The target was a recombinase family protein from Bacillaceae.

Target sequence: MFRQLKLAVGYIRTASLETDVENIVRLKQERISRYCTTRSILIEEIIVDRGSSGLSPLVMRIGGGMLIDYIMKGETDCIVVHHLFELSRDIEELHCLLKIFKEKGITLIDLSILDSEKML

Starting nanobody, numbered sequentially along its chain: EVQLVESGGGLVQPGGSLRLSCAASGFTFDESYIAWFRQAPGKEREGVSGIFIGLGLTYYADSVKGRFTISSDNAKNTVYLQMNSLRPEDTAVYYCARIVFHGRRGEPPTATTYWGKGTLVTVSS

This is the structural model for those sequences.
Amino acid sequence: MFRQLKLAVGYIRTASLETDVENIVRLKQERISRYCTTRSILIEEIIVDRGSSGLSPLVMRIGGGMLIDYIMKGETDCIVVHHLFELSRDIEELHCLLKIFKEKGITLIDLSILDSEKML
Amino acid sequence: EVQLVESGGGLVQPGGSLRLSCAASGFTFDESYIAWFRQAPGKEREGVSGIFIGLGLTYYADSVKGRFTISSDNAKNTVYLQMNSLRPEDTAVYYCARIVFHGRRGEPPTATTYWGKGTLVTVSS
Repeated sequence: MFRQLKLAVGYIRTASLETDVENIVRLKQERISRYCTTRSILIEEIIVDRGSSGLSPLVMRIGGGMLIDYIMKGETDCIVVHHLFELSRDIEELHCLLKIFKEKGITLIDLSILDSEKML
Repeated sequence: EVQLVESGGGLVQPGGSLRLSCAASGFTFDESYIAWFRQAPGKEREGVSGIFIGLGLTYYADSVKGRFTISSDNAKNTVYLQMNSLRPEDTAVYYCARIVFHGRRGEPPTATTYWGKGTLVTVSS
């Protein structure tokens, strides 16, 4: 590629397939897009896992598996989520994922933390 | 051409152990997601365990956690499932599978699954 831009994959998980869920997904996609655009980060993909299985491990969701596949193949520089718990509610899984991100040089951007840290 | 050949199934007493092997060829092993599924008579096929080879990241179904261990030997392009403390409800045909993810902007993620032929595990007194 001619570009040397930082590459990102966004990840969104919802617990419902109702029409209100699609409006929530659209707003989350827009927030990820605004964050990346203002920082010259190129979004490769925004992966959305639609469903009710908030207790399923990330690797067992089709979108979650695809996210891990991006990481395994070295195809992204950062991951953008609205909240860390969209990746997993299992603390052991989260610790494992964070270790992998660090080992692969993946920057994790949790937009909920950035919002709370902007208290000027 | 993707090929997955399972072996190691058999008859075992409750509390016993078996080790299943999945010999893989026809794809880049180190960049693969390989999983074990099982299907008991009259039931739907269910996921048992999986491994993202390049990361060593593993998953286990709740029903097998602590009893089963998935591993790989990358030099032999082989994935193993060590099954300990076997129970009659573990009786099933066990399948090795390679899962390949697909996705484009604006499309839901999808996956293609390449199945092995299966190996029978029977746990009986």

All structures and binding effects described here were computed, not measured.

## Trial 1: F101Y

With F101Y in CDR3, the nanobody was predicted to bind far worse. F101 had rested against target residues I62, G65, M66 and D69, while the tyrosine variant could not be placed reliably. The added hydroxyl may have been hard to accommodate in this version of the binder. The starting design remained the template, the best design so far and the basis for the next trial.

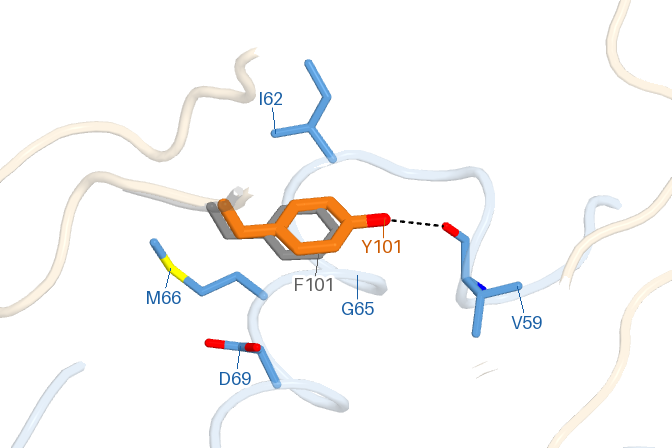
F101Y, with the old side chain in gray, the new one in orange and target residues V59, I62, G65, M66 and D69 in blue. Only one of the repeated predictions is pictured each time, with dashes for its possible hydrogen bonds; some don't hold up in repeat predictions, and the text doesn't count them.

## Trial 2: G54D

The CDR2 substitution G54D was expected to reduce affinity sharply. G54 had only grazed target M72, and no dependable complex emerged with aspartate. So slight a contact did not explain the loss, although the loop may have needed glycine's small size or backbone freedom.

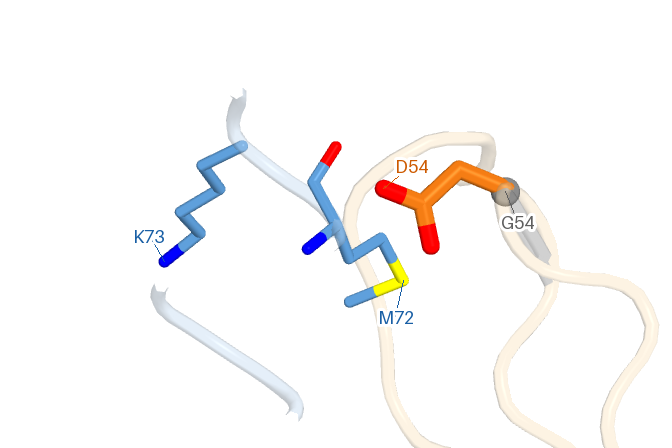
G54D overlaid on the template's pose, beside target M72 and K73.

## Trial 3: G54S, F101Y and T110F

Combining G54S in CDR2 with F101Y and T110F in CDR3 was far inferior by the score. Binder G54 and T110 had lightly touched target M72 and I62, respectively, and the variant's binding position was uncertain. F101Y had already been costly alone, so little could be concluded about its companions.

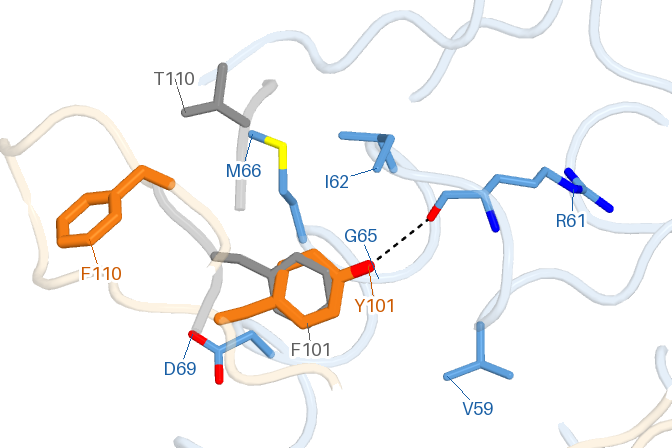
F101Y and T110F with target V59, R61, I62, G65, M66 and D69.

## Trial 4: F52R

F52R, in CDR2, greatly reduced predicted binding. The phenylalanine had lain against target V59, G65, I68 and M72, a nonpolar patch that probably offered little compensation for burying a charge. The arginine variant found no convincing fit.

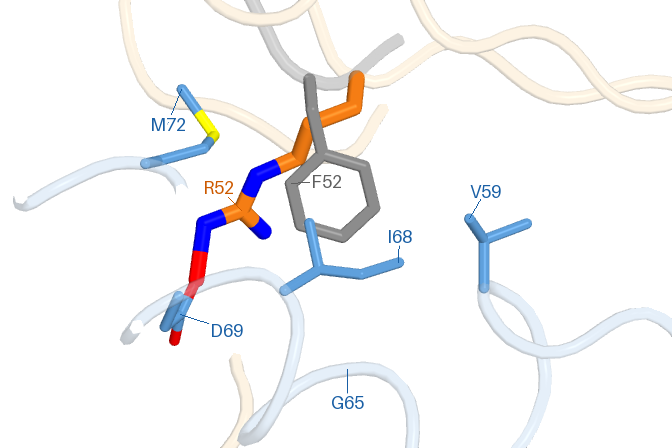
F52R with target V59, G65, I68, D69 and M72.

## Trial 5: D30S, I53E and R104S

One substitution in each CDR, D30S, I53E and R104S, gave a design predicted to bind much worse. All three original residues had been peripheral, with binder D30 and I53 brushing target M72 and binder R104 brushing target E45. Without a reliable model of the new complex, the cause stayed unclear.

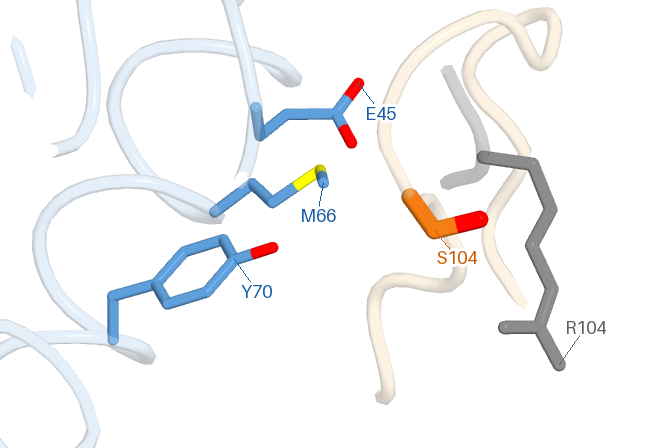
R104S overlaid on the template's pose, near target E45, M66 and Y70.

## Trial 6: E31S, F101M and R105L

Together, E31S in CDR1 and F101M and R105L in CDR3 were expected to reduce affinity substantially. Binder E31 had leaned on target K73, F101 had covered the patch around target M66, and R105 had made a backbone hydrogen bond to target E45. The variant had no trustworthy placement, perhaps because three contact sites were disturbed at once.

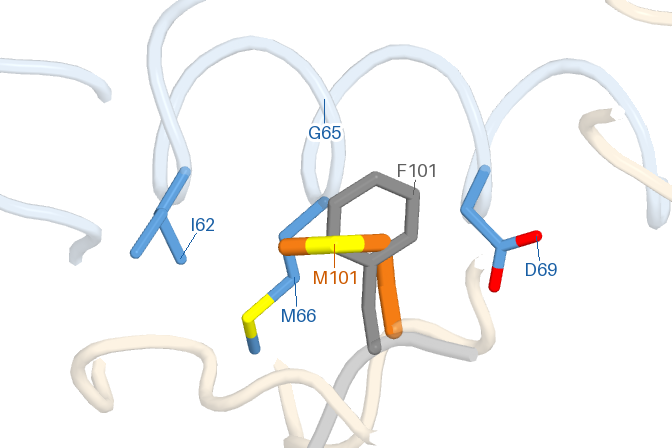
F101M overlaid on the template's pose, with target I62, G65, M66 and D69.

## Trial 7: F52I

The CDR2 variant F52I was predicted to bind worse. Isoleucine kept the contacts with target V59, I68 and M72 but lost G65. Other contacts shifted too: binder Y59, for example, lost target M60 and gained a hydrogen bond to target E93, while binder E31 left target K73. Staying hydrophobic cost less than arginine had, but the smaller, branched side chain apparently could not replace the ring. The starting design was still the template.

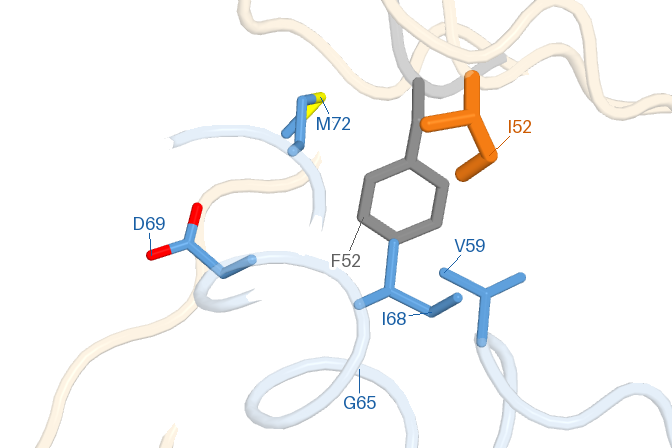
F52I with target V59, G65, I68, D69 and M72.

## Trial 8: D30I, Y33N and I53V

With D30I and Y33N in CDR1 and I53V in CDR2, predicted binding improved. All three positions only skimmed target M72, before and after, and the smaller N33 gave up tyrosine's faint contacts with target V59 and M60. These contacts did not explain the gain, and no single substitution could be credited. The triple variant became the template.

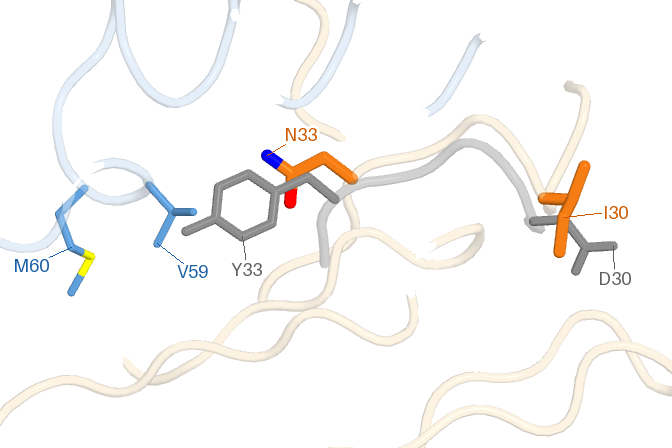
Y33N and D30I with target V59 and M60.

## Trial 9: F101Y

On the new template, F101Y was expected to enhance affinity. Here F101 had contacted target G65, M66 and D69, and tyrosine kept all three while also reaching I62. Its ring could preserve the nonpolar packing, and its hydroxyl may have suited the patch's polar border.

The same substitution had been very costly in trial 1, so its effect depended on one or more of the changes at binder positions 30, 33 and 53. Y101 was carried forward.

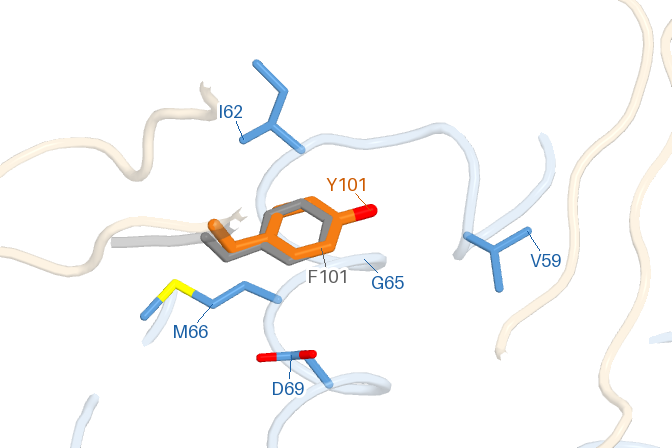
F101Y with target V59, I62, G65, M66 and D69.

## Trial 10: G103P

The CDR3 substitution G103P was superior by the score. Glycine had scarcely reached target M66, whereas proline settled against both M66 and Y70. Elsewhere, binder R104 gained a backbone hydrogen bond to target E45, binder E107 met target V48, and binder F52 extended to target D69. Proline adds nonpolar surface and restricts the backbone, so it may have both filled a gap and held the loop in a useful shape. It joined the template.

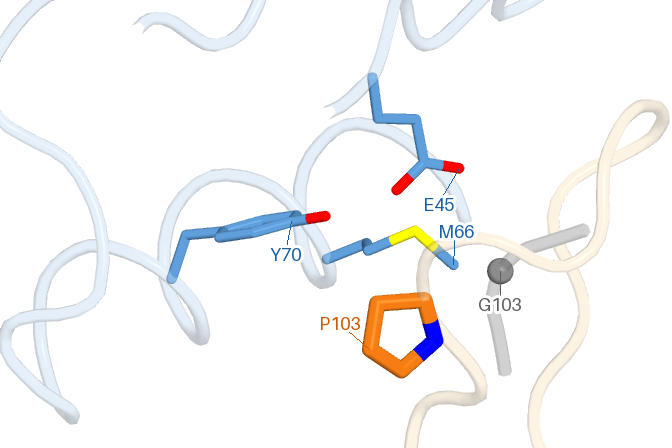
G103P with target E45, M66 and Y70.

## Trial 11: F52K

Predicted binding fell steeply with F52K in CDR2. The ring had spanned target V59, G65, I68, D69 and M72, and the lysine variant had no well-defined position on the target. As with arginine, a positive charge seemed ill suited to this mostly hydrophobic site, even with the acidic D69 nearby.

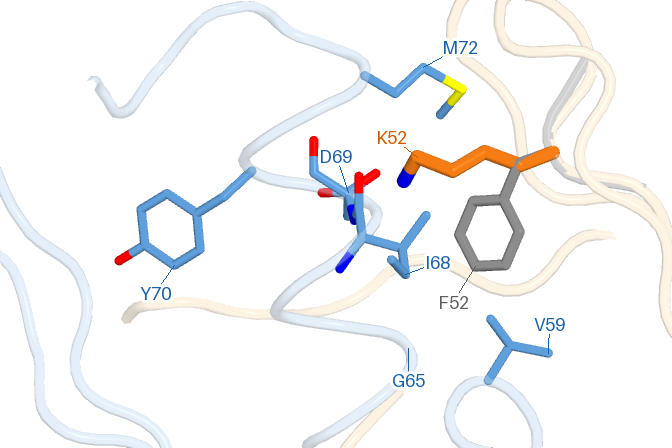
F52K overlaid on the template's pose, with target V59, G65, I68, D69, Y70 and M72.

## Trial 12: P103V

P103V, in CDR3, was predicted to bind far worse. Valine retained target Y70 but lost M66. Although binder L55 picked up target I71, binder R104 lost its backbone hydrogen bond to target E45, and binder E107 lost both its contact with target V48 and a salt bridge to target R50. Valine is nonpolar and close to proline in size, which suggested that proline's hold on the backbone mattered.

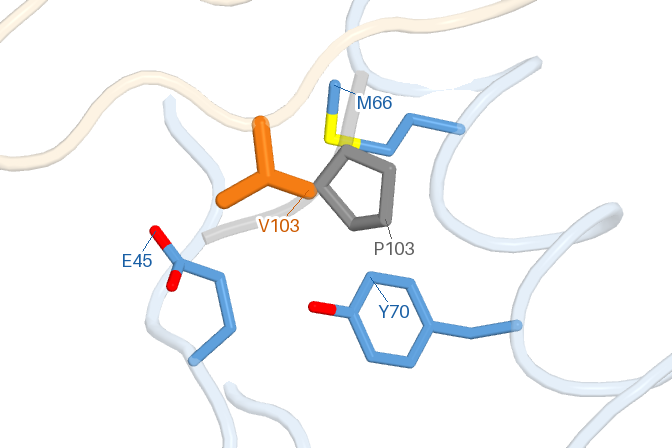
P103V with target E45, M66 and Y70.

## Trial 13: V53I, P103G and E107Y

Two reversions, V53I in CDR2 and P103G in CDR3, combined with E107Y were inferior by the score. Binder position 53 stayed marginal, while G103 lost target Y70 and hardly met M66. E107 had hydrogen-bonded to target Q29, rested on V48 and paired with R50, but the uncharged tyrosine made no lasting contact.

Binder R104 also lost its backbone hydrogen bond, and binder P109 slipped off target I47 and M66. Either CDR3 substitution could have loosened the loop, and the template was kept.

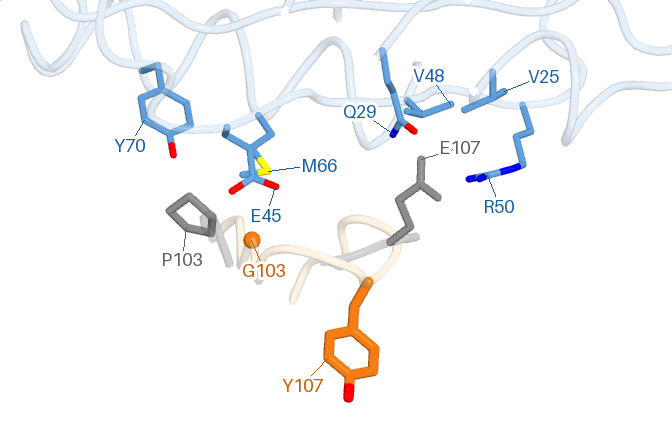
E107Y and P103G with target V25, Q29, E45, V48, R50, M66 and Y70.

## Trial 14: Y101N, E107H and P109V

Three CDR3 substitutions, Y101N, E107H and P109V, greatly reduced predicted binding. They removed the ring lying on target G65 and M66, the negative charge facing target R50, and the proline contacting target I47, I62, G63 and M66. Any of these losses could have contributed, and the modelled complex was too uncertain to reveal new contacts.

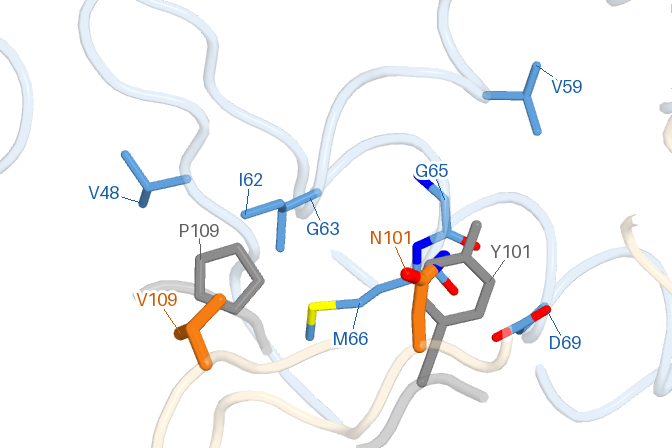
Y101N and P109V with target V48, V59, I62, G63, G65, M66 and D69.

## Trial 15: Y59D, Y101R and R104I

A design with Y59D in CDR2 and Y101R and R104I in CDR3 was far inferior by the score. Binder Y59 had covered target V59 and M60, and Y101 the patch around target M66. Binder R104 had formed a salt bridge with target E44 and a backbone hydrogen bond with E45. The variant yielded no credible binding arrangement, plausibly because it put charges at two largely nonpolar sites while removing a well-matched one.

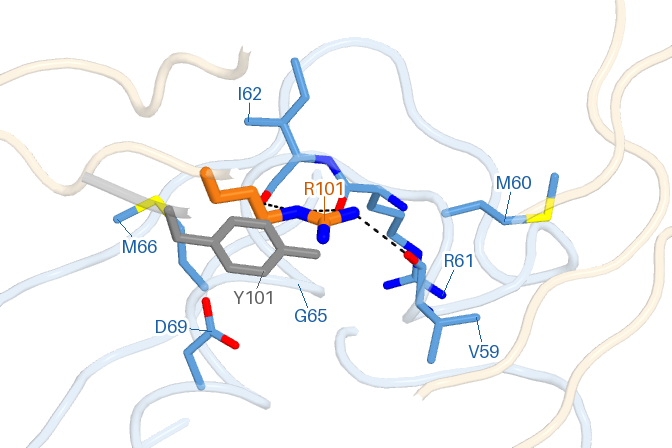
Y101R with target V59, M60, R61, I62, G65, M66 and D69.

## Trial 16: L55I

L55I, in CDR2, left predicted binding essentially unchanged. Leucine had touched target M72, I100 and K104, and isoleucine kept M72 and K104. The site appeared to tolerate a differently branched hydrophobic side chain, even without the I100 contact. The template retained leucine.

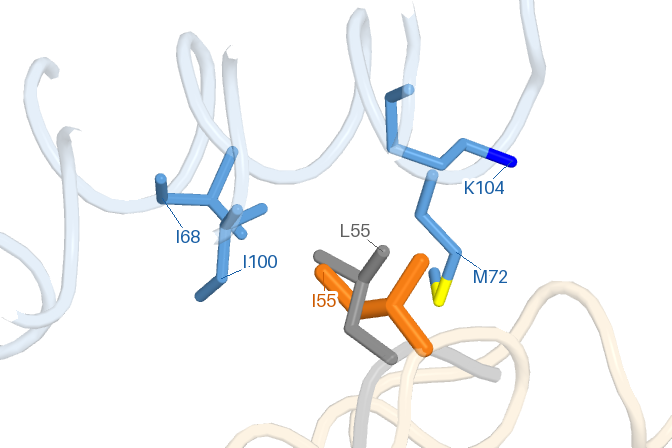
L55I with target I68, M72, I100 and K104.

## Trial 17: I30A, F52L and P103K

Spread across the three CDRs, I30A, F52L and P103K were expected to reduce affinity severely. Binder position 30 lost its glancing contact with target M72, and L52 held only target V59 and I68. Binder K103 kept target Y70 and formed salt bridges with D69 and E75, but lost M66 and sat near the target's similarly charged K73.

Binder L55, L57 and Y101 also lost some packing. The new salt bridges apparently could not offset the combined disruption.

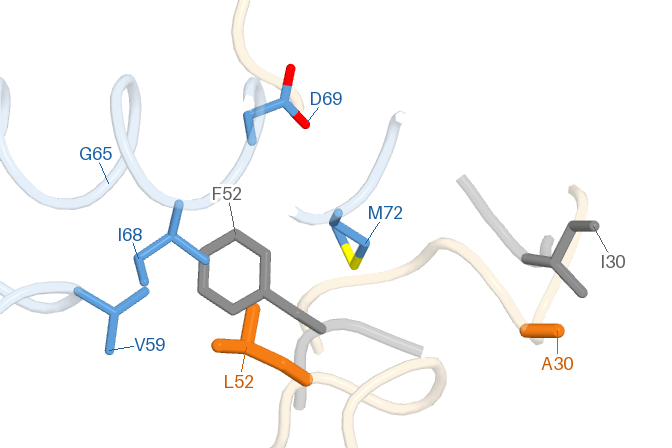
F52L and I30A with target V59, G65, I68, D69 and M72.

## Trial 18: R104K

The CDR3 variant R104K was predicted to bind about as well as the template. Lysine preserved the salt bridge to target E44 and the backbone hydrogen bond to target E45, and added packing against both. Either positive side chain seemed to suit this acidic spot, and arginine stayed.

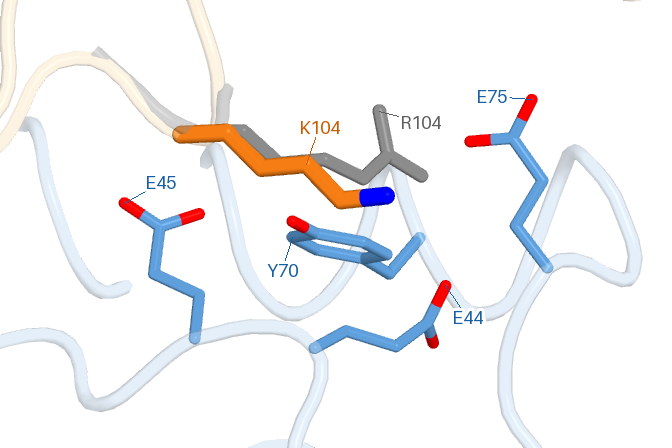
R104K with target E44, E45, Y70 and E75.

## What the predictions favor

The best design came from trial 10 and carried D30I, Y33N, I53V, F101Y and G103P. It was predicted to bind far better than the starting nanobody, with a confidently modelled interface.

Final sequence: EVQLVESGGGLVQPGGSLRLSCAASGFTFIESNIAWFRQAPGKEREGVSGIFVGLGLTYYADSVKGRFTISSDNAKNTVYLQMNSLRPEDTAVYYCARIVYHPRRGEPPTATTYWGKGTLVTVSS

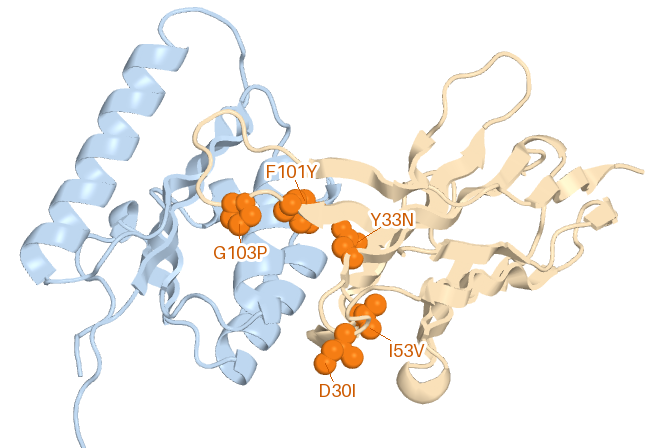
The whole final complex, with the target in pale blue, the binder in pale orange and side chains that differ from the start as orange spheres.

The predictions favored broad nonpolar coverage of the target's helical surface from V59 to M72. In CDR2, that meant phenylalanine at position 52, flanked by Y59 and by aliphatic residues at 55 and 57, with leucine or isoleucine acceptable at 55. In CDR3, it meant an aromatic ring at 101 and proline at 103, gathered with P109 around target M66. Tyrosine was preferred at 101 only once I30, N33 and V53 were in place.

Around that core, the favored design matched charges: arginine or lysine at binder position 104 faced target E44, and glutamate at 107 faced target R50 and Q29, although 107 was never changed alone. The predictions argued against a positive or smaller side chain at binder position 52, aspartate at 54, and replacing the proline at 103.